Researcher: The target is a ubiquitin-like domain-containing protein from Devosiaceae, possibly just one domain of it: MSMQVFEVSIAIPGQAAETLTVQDERSLDKLSTALVDNGFITTEEVRVVWTGIEYQGRTNEYSAVEPVGEIALYAGNVLFVRRLELET

The starting design is an 89-residue minibinder: DEDDEEEFEIEVDGERYELTLSLNDDGRLKITVKADGKSVKPSFDLDDFDEKDILAIFRMAMDRNFPDISEEMLERAAERIERFLRRHR

Modelled complex:
Amino acid sequence: MSMQVFEVSIAIPGQAAETLTVQDERSLDKLSTALVDNGFITTEEVRVVWTGIEYQGRTNEYSAVEPVGEIALYAGNVLFVRRLELET
Amino acid sequence: DEDDEEEFEIEVDGERYELTLSLNDDGRLKITVKADGKSVKPSFDLDDFDEKDILAIFRMAMDRNFPDISEEMLERAAERIERFLRRHR
Repeated sequence: MSMQVFEVSIAIPGQAAETLTVQDERSLDKLSTALVDNGFITTEEVRVVWTGIEYQGRTNEYSAVEPVGEIALYAGNVLFVRRLELET
Repeated sequence: DEDDEEEFEIEVDGERYELTLSLNDDGRLKITVKADGKSVKPSFDLDDFDEKDILAIFRMAMDRNFPDISEEMLERAAERIERFLRRHR
């Protein structure tokens, strides 16, 4: 089961747009369709950490996706959803 | 589209790790390890890293990101990586 990672831009009344990161097993198309059809989605907020490992004078960089918690996102507050590519 | 991908579920003493290995036709190995909602995704250009380097870096990445991982789990994951690389190189 492959998790996809997305950047979600949200509008909060009285504030500039904010961005958060989520992971979900749905494709972008399925996630977007669910958001529109149901008016909201429940998904998992994550933090993406970019890390390096030094070995014999070389650095191998990689990403780690760490859970933050479950979140509900409402269609009325989502400006866009963008799939992130986390591979080097 | 000639990527080769294998998925394994490894369980040791009630701990479960998912390991995904893929190699594309450009020679890039991608390793994804998932446990407890956290995933770690080291990748290697096989032109730059040999098997021993890959296994050493893999163990370092696992120790950093999964500090409670057992040695048995690391050995089983390393064995799968080793078998995967030998089948394709």

Where is the site?

Modeller: It lies mainly along the target's strands, from T51 to P67, with nearby residues including Q23, E44 and both chain ends. Every structure and binding outcome here is a computed prediction, and none comes from an assay.

Researcher: The first round changes the binder's fifth strand with F44L. What happens?

Modeller: It is expected to hurt. Neither the start nor this mutant has a reliable placement on the target, so contacts cannot say why.

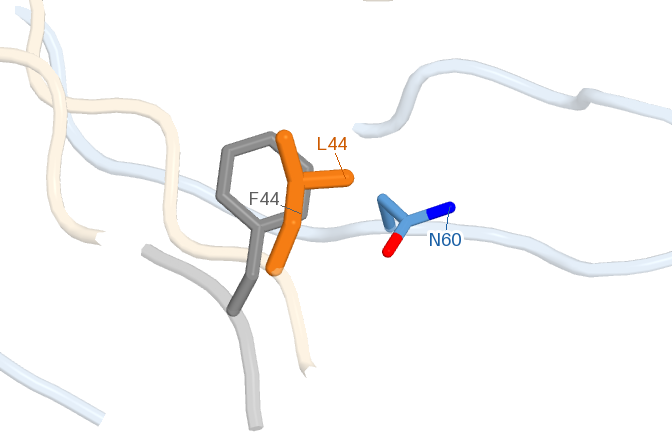
Binder mutation F44L near target N60, with the old side chain gray, the new one orange and target residues blue. These views use one predicted model apiece and draw its polar contacts as dashes; the text follows the consensus of the predictions, so the two can differ.

Researcher: What about F49E, in a loop?

Modeller: Predicted affinity is about the same. The glutamate hydrogen-bonds to target N60, but the start offers no dependable pose for comparison. It remains the working design.

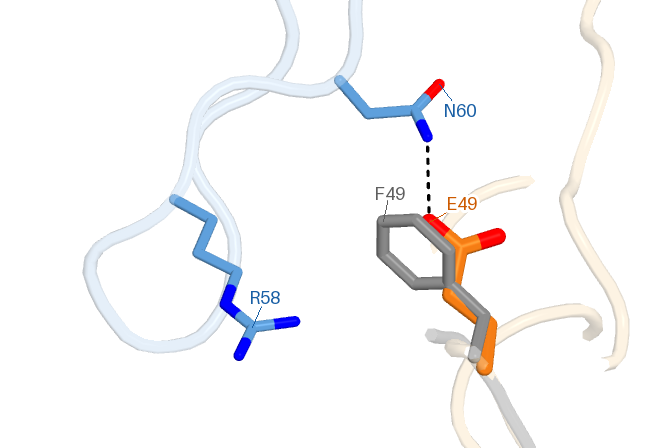
F49E with target R58 and N60.

Researcher: And A61L, in the first helix?

Modeller: This is expected to help, and it enters the working design. The complex now has a credible pose, with leucine against target I53 and Y62. The longer side chain probably reaches a hydrophobic patch that alanine cannot.

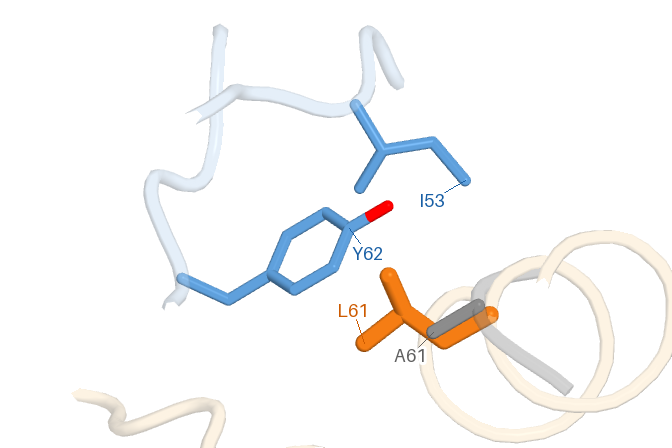
A61L with target I53 and Y62.

Researcher: What does K41E do in the fourth strand?

Modeller: Predicted affinity is lower. K41 forms a backbone hydrogen bond with target S63, whereas the mutant's placement is uncertain. An acid may be unwelcome near target E87.

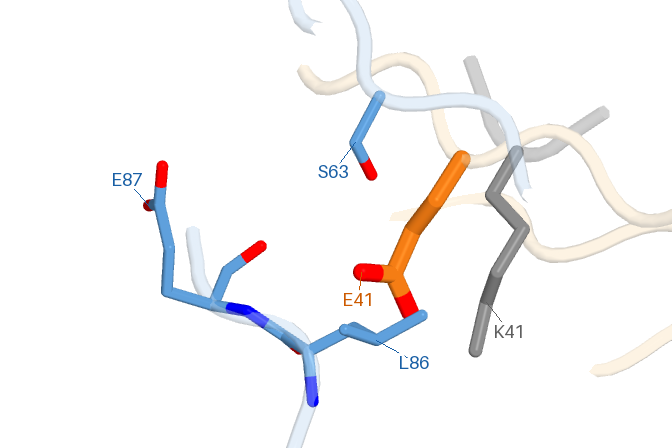
K41E with target S63, L86 and E87.

Researcher: How about P42G+I57N+L61M, spanning a loop and the first helix?

Modeller: The combination is expected to hurt, and the pose becomes unreliable. Beforehand, P42 grazes target N60, Y62 and T88, I57 rests on target Y55 and N60, and L61 covers target I53 and Y62. Weaker hydrophobic packing is a plausible cause, but no single mutation can be blamed.

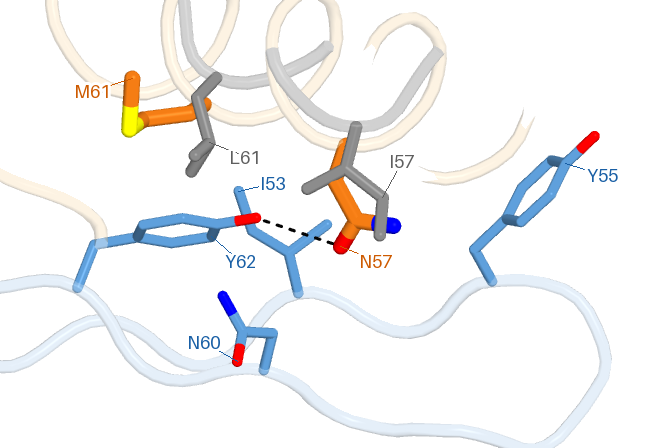
I57N and L61M with target I53, Y55, N60 and Y62.

Researcher: Further along that helix, what about R64K?

Modeller: Predicted affinity hardly moves. Arginine hydrogen-bonds to the backbone of target G52 and leans on I53, while lysine only brushes target T51 and Y62. Elsewhere, gains at target M3 and A64 may offset losses at N60 and R58.

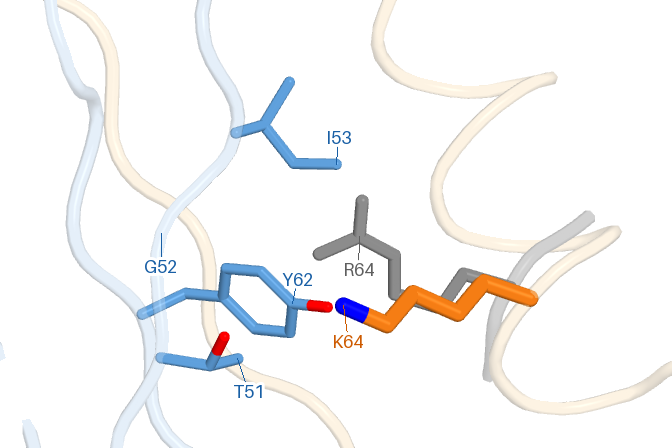
R64K with target T51, G52, I53 and Y62.

Researcher: What comes of G37S+R64Y+N65W, in a loop and the helix?

Modeller: Together they are expected to hurt. S37 keeps the backbone bond to target Q23 and adds contacts with E44 and P67. Y64 trades target G52 and I53 for T51, and W65 gives up a hydrogen bond to target Y62 to lie against V49, T51 and A64. Binder V40 also leaves target Y62. Two bulky rings may shift the interface, though their effects cannot be separated.

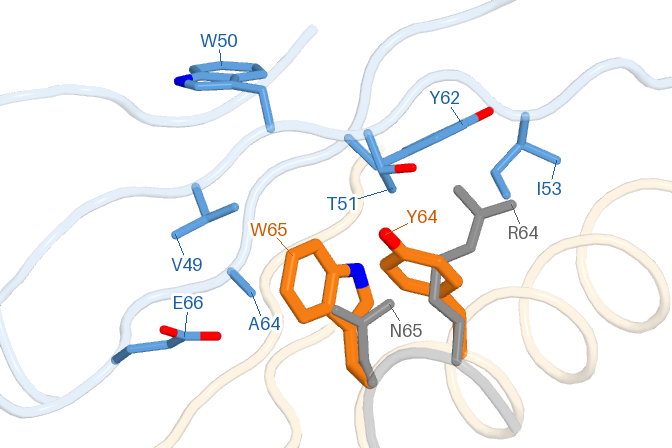
R64Y and N65W with target V49, W50, T51, I53, Y62, A64 and E66.

Researcher: Back in the fourth strand, how does K41T fare?

Modeller: No real change is expected. Threonine retains the backbone bond to target S63, which suggests lysine's positive charge is dispensable.

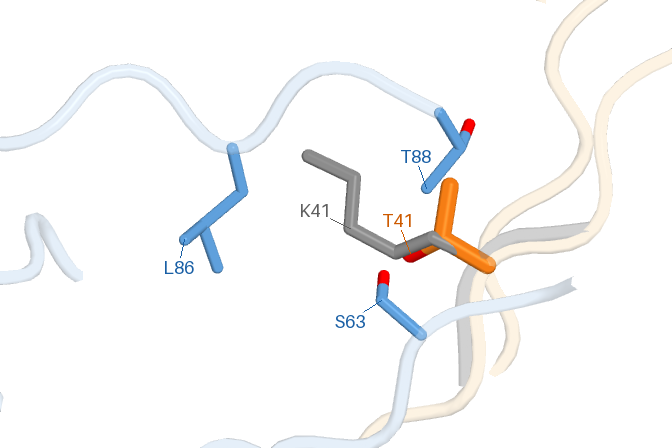
K41T with target S63, L86 and T88.

Researcher: And K38I, in the same strand?

Modeller: Predicted affinity is lower. Lysine lies against target E66 and forms a salt bridge with it. Isoleucine cannot pair with that charge, which may be why the mutant has no well-defined pose.

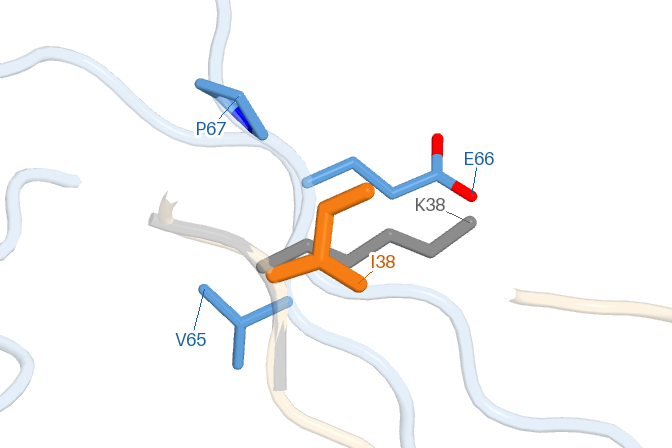
K38I with target V65, E66 and P67.

Researcher: What about V40T, two residues along?

Modeller: It is expected to hurt badly. Valine sits against target Y62, and with threonine the placement becomes uncertain. The two are similar in shape, so the likely cost is putting a hydroxyl where a methyl suits the nonpolar surroundings.

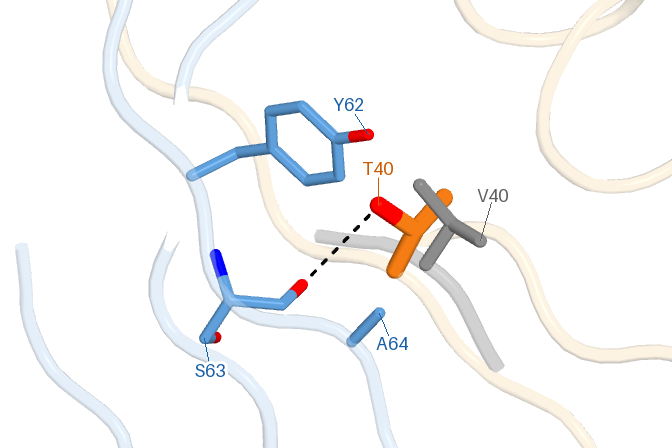
V40T with target Y62, S63 and A64.

Researcher: What does M60Y do in the helix?

Modeller: Predicted affinity is far lower, with no trustworthy pose. Flexible methionine fits against target I53, where a broad, rigid ring may lack room.

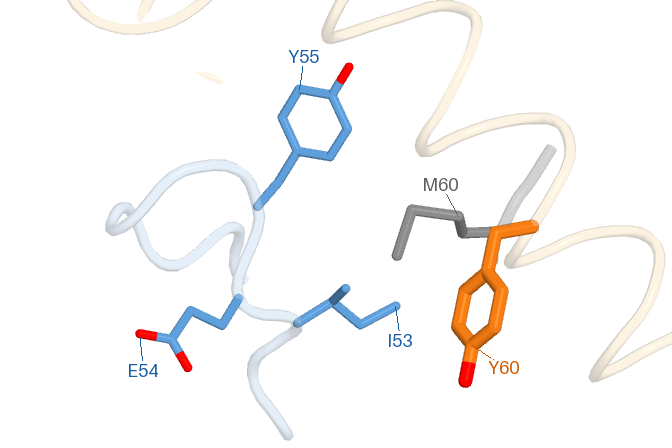
M60Y with target I53, E54 and Y55.

Researcher: How does R64E compare?

Modeller: It is expected to make little difference. Glutamate loses arginine's contacts with target G52 and I53 and just skims Y62. Even reversing the charge appears tolerable here.

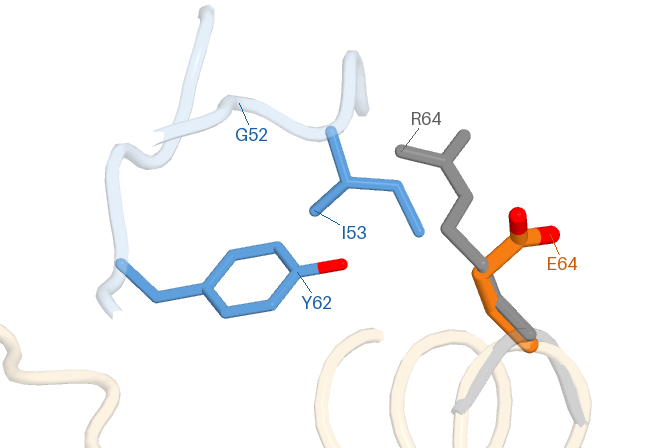
R64E with target G52, I53 and Y62.

Researcher: And R64V?

Modeller: Predicted affinity again holds level. Valine lacks the bond to target G52 and only grazes I53 and Y62, while binder N65 gains packing on that tyrosine. Arginine's contacts seem to contribute little overall. The working design still carries only A61L.

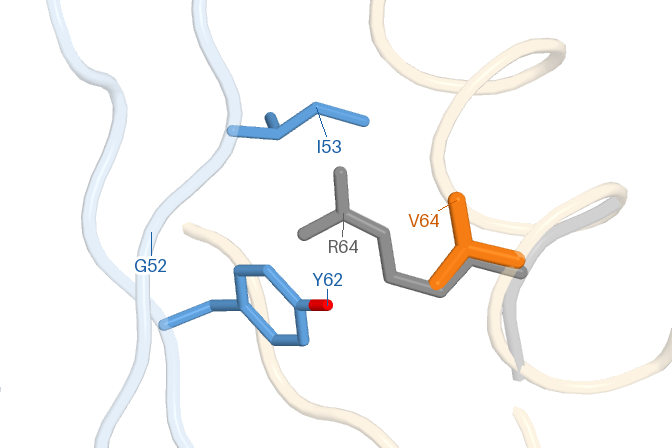
R64V with target G52, I53 and Y62.

Researcher: What happens with K41H?

Modeller: Predicted affinity is much higher, and the mutation joins the working design. Histidine keeps the backbone bond to target S63 and adds packing against L86, which neither lysine nor threonine provides. That ring contact is a plausible cause. Elsewhere, binder K34, V40 and N65 gain packing on target M3, A64 and Y62 respectively, while bonds from the binder's backbone to target N60 and R58 disappear.

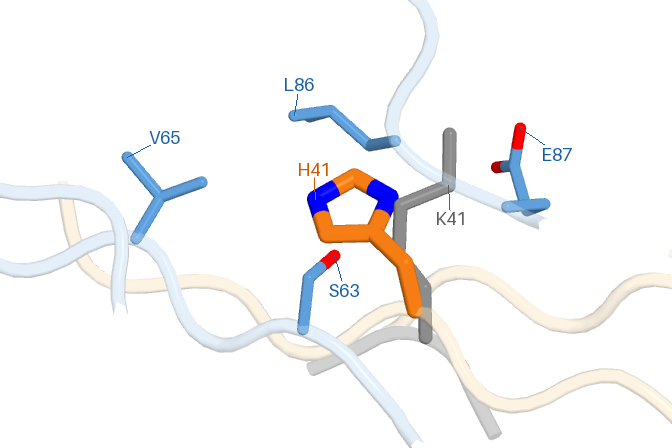
K41H with target S63, V65, L86 and E87.

Researcher: How about K38R?

Modeller: No appreciable change is expected. In the working design, lysine now only skims target V65, E66 and P67, whereas arginine forms a salt bridge with E66. Either positive residue seems to serve, and lysine stays.

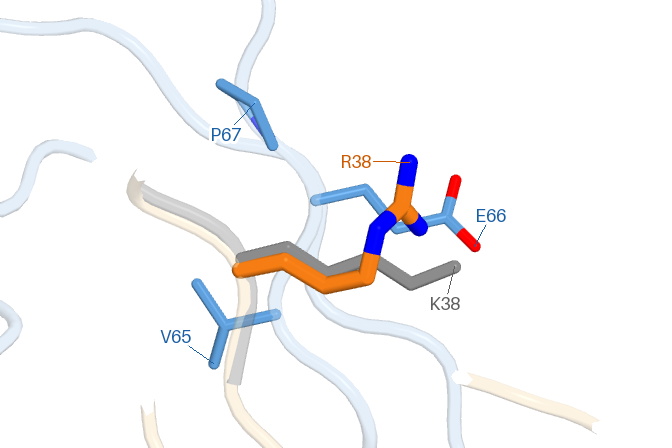
K38R with target V65, E66 and P67.

Researcher: And E7R, in the first strand?

Modeller: Predicted affinity is essentially unchanged. Glutamate just reaches target S2, while arginine hydrogen-bonds to it and rests on M1. Binder D48 also regains its backbone bond to target R58. Contacts at a chain end may be too mobile to matter much, and E7 stays.

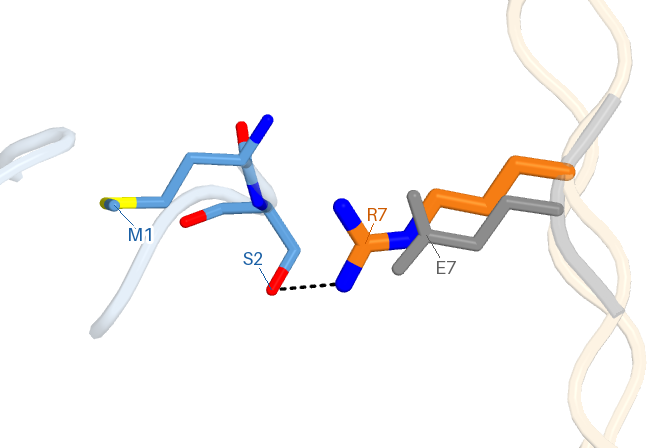
E7R with target M1 and S2.

Researcher: What about G37Q+S43H+N65L, across the loop, fifth strand and helix?

Modeller: This set is expected to hurt considerably. Q37 keeps the backbone bond to target Q23, adds another bond to it, and lies against E44 and P67. H43 exchanges faint contacts with target N60, E87 and T88 for one with Y62. L65 gives up hydrogen bonding and packing with target Y62 for packing on A64. Binder P42, F44 and I57 move onto that tyrosine as V40 leaves it, and binder K34 loses target M3. The lost bond at binder position 65 could matter, but this round cannot isolate it.

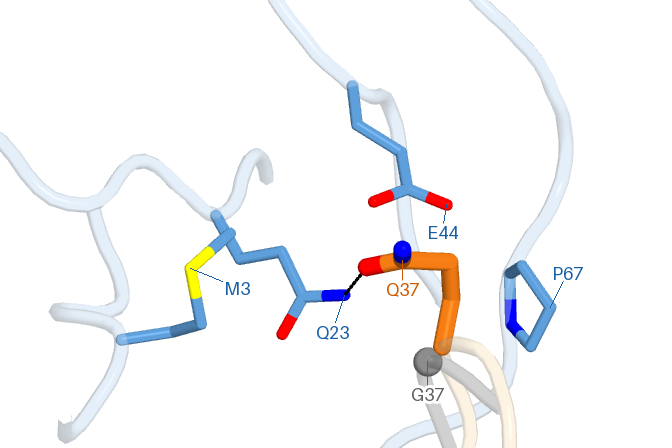
G37Q with target M3, Q23, E44 and P67.

Researcher: And G37K+S43G+N65E, at the same positions?

Modeller: Predicted affinity is higher, and all three enter the working design. K37 keeps the backbone bond to target Q23, packs against E44 and P67, and forms a salt bridge with E44. G43 only brushes target N60 and E61. E65 preserves both the hydrogen bond and the packing with target Y62, despite the like charge of nearby E66. Binder R28 gains a bond to target T88 and binder M60 reaches target Y55, though binder V40 leaves target Y62. The salt bridge and the preserved tyrosine bond may both help, but the credit belongs to the set.

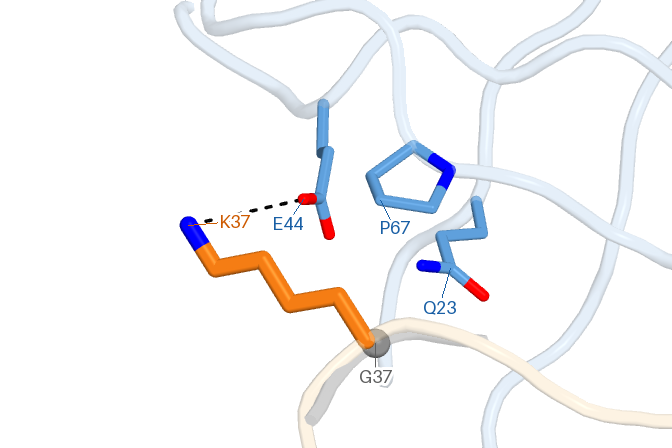
G37K with target Q23, E44 and P67.

Researcher: Which design comes out best overall?

Modeller: The one carrying G37K+K41H+S43G+A61L+N65E. Its predicted affinity is far higher than the start's, and its modelled interface is well defined: DEDDEEEFEIEVDGERYELTLSLNDDGRLKITVKADKKSVHPGFDLDDFDEKDILAIFRMLMDREFPDISEEMLERAAERIERFLRRHR

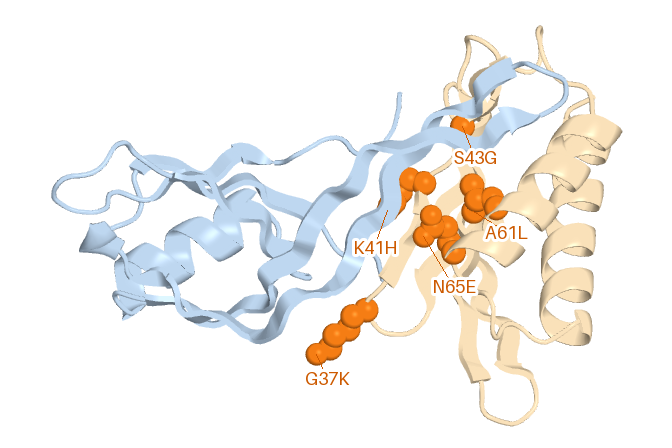
The whole final complex, with the target pale blue, the binder pale orange and side chains that differ from the start as orange spheres.

Researcher: So what does this target want from a binder?

Modeller: The predictions favor a paired strand beside a hydrophobic helix face. In the strand, binder S39 and H41 bond backbone to backbone with target V65 and S63. Position 40 wants a nonpolar side chain such as valine, and histidine at 41 reaches target L86. On the helix, binder I57, M60 and L61 cover target I53, Y55 and Y62, with aliphatic or flexible side chains appearing to suit that patch.

Around the edge, the predictions favor a positive residue at binder position 38, facing target E66. With less certainty, because they come from combined mutations, they also favor lysine at 37, facing target E44, and a hydrogen-bond partner for target Y62 at 65. Binder position 64 tolerates varied side chains, and extra contact with the target's N-terminus brings no clear predicted gain.

The binder changes to avoid are isoleucine at 38, threonine at 40, glutamate at 41 and tyrosine at 60. Leucine at 44 and large hydrophobic residues at 65 also warrant caution, on weaker evidence.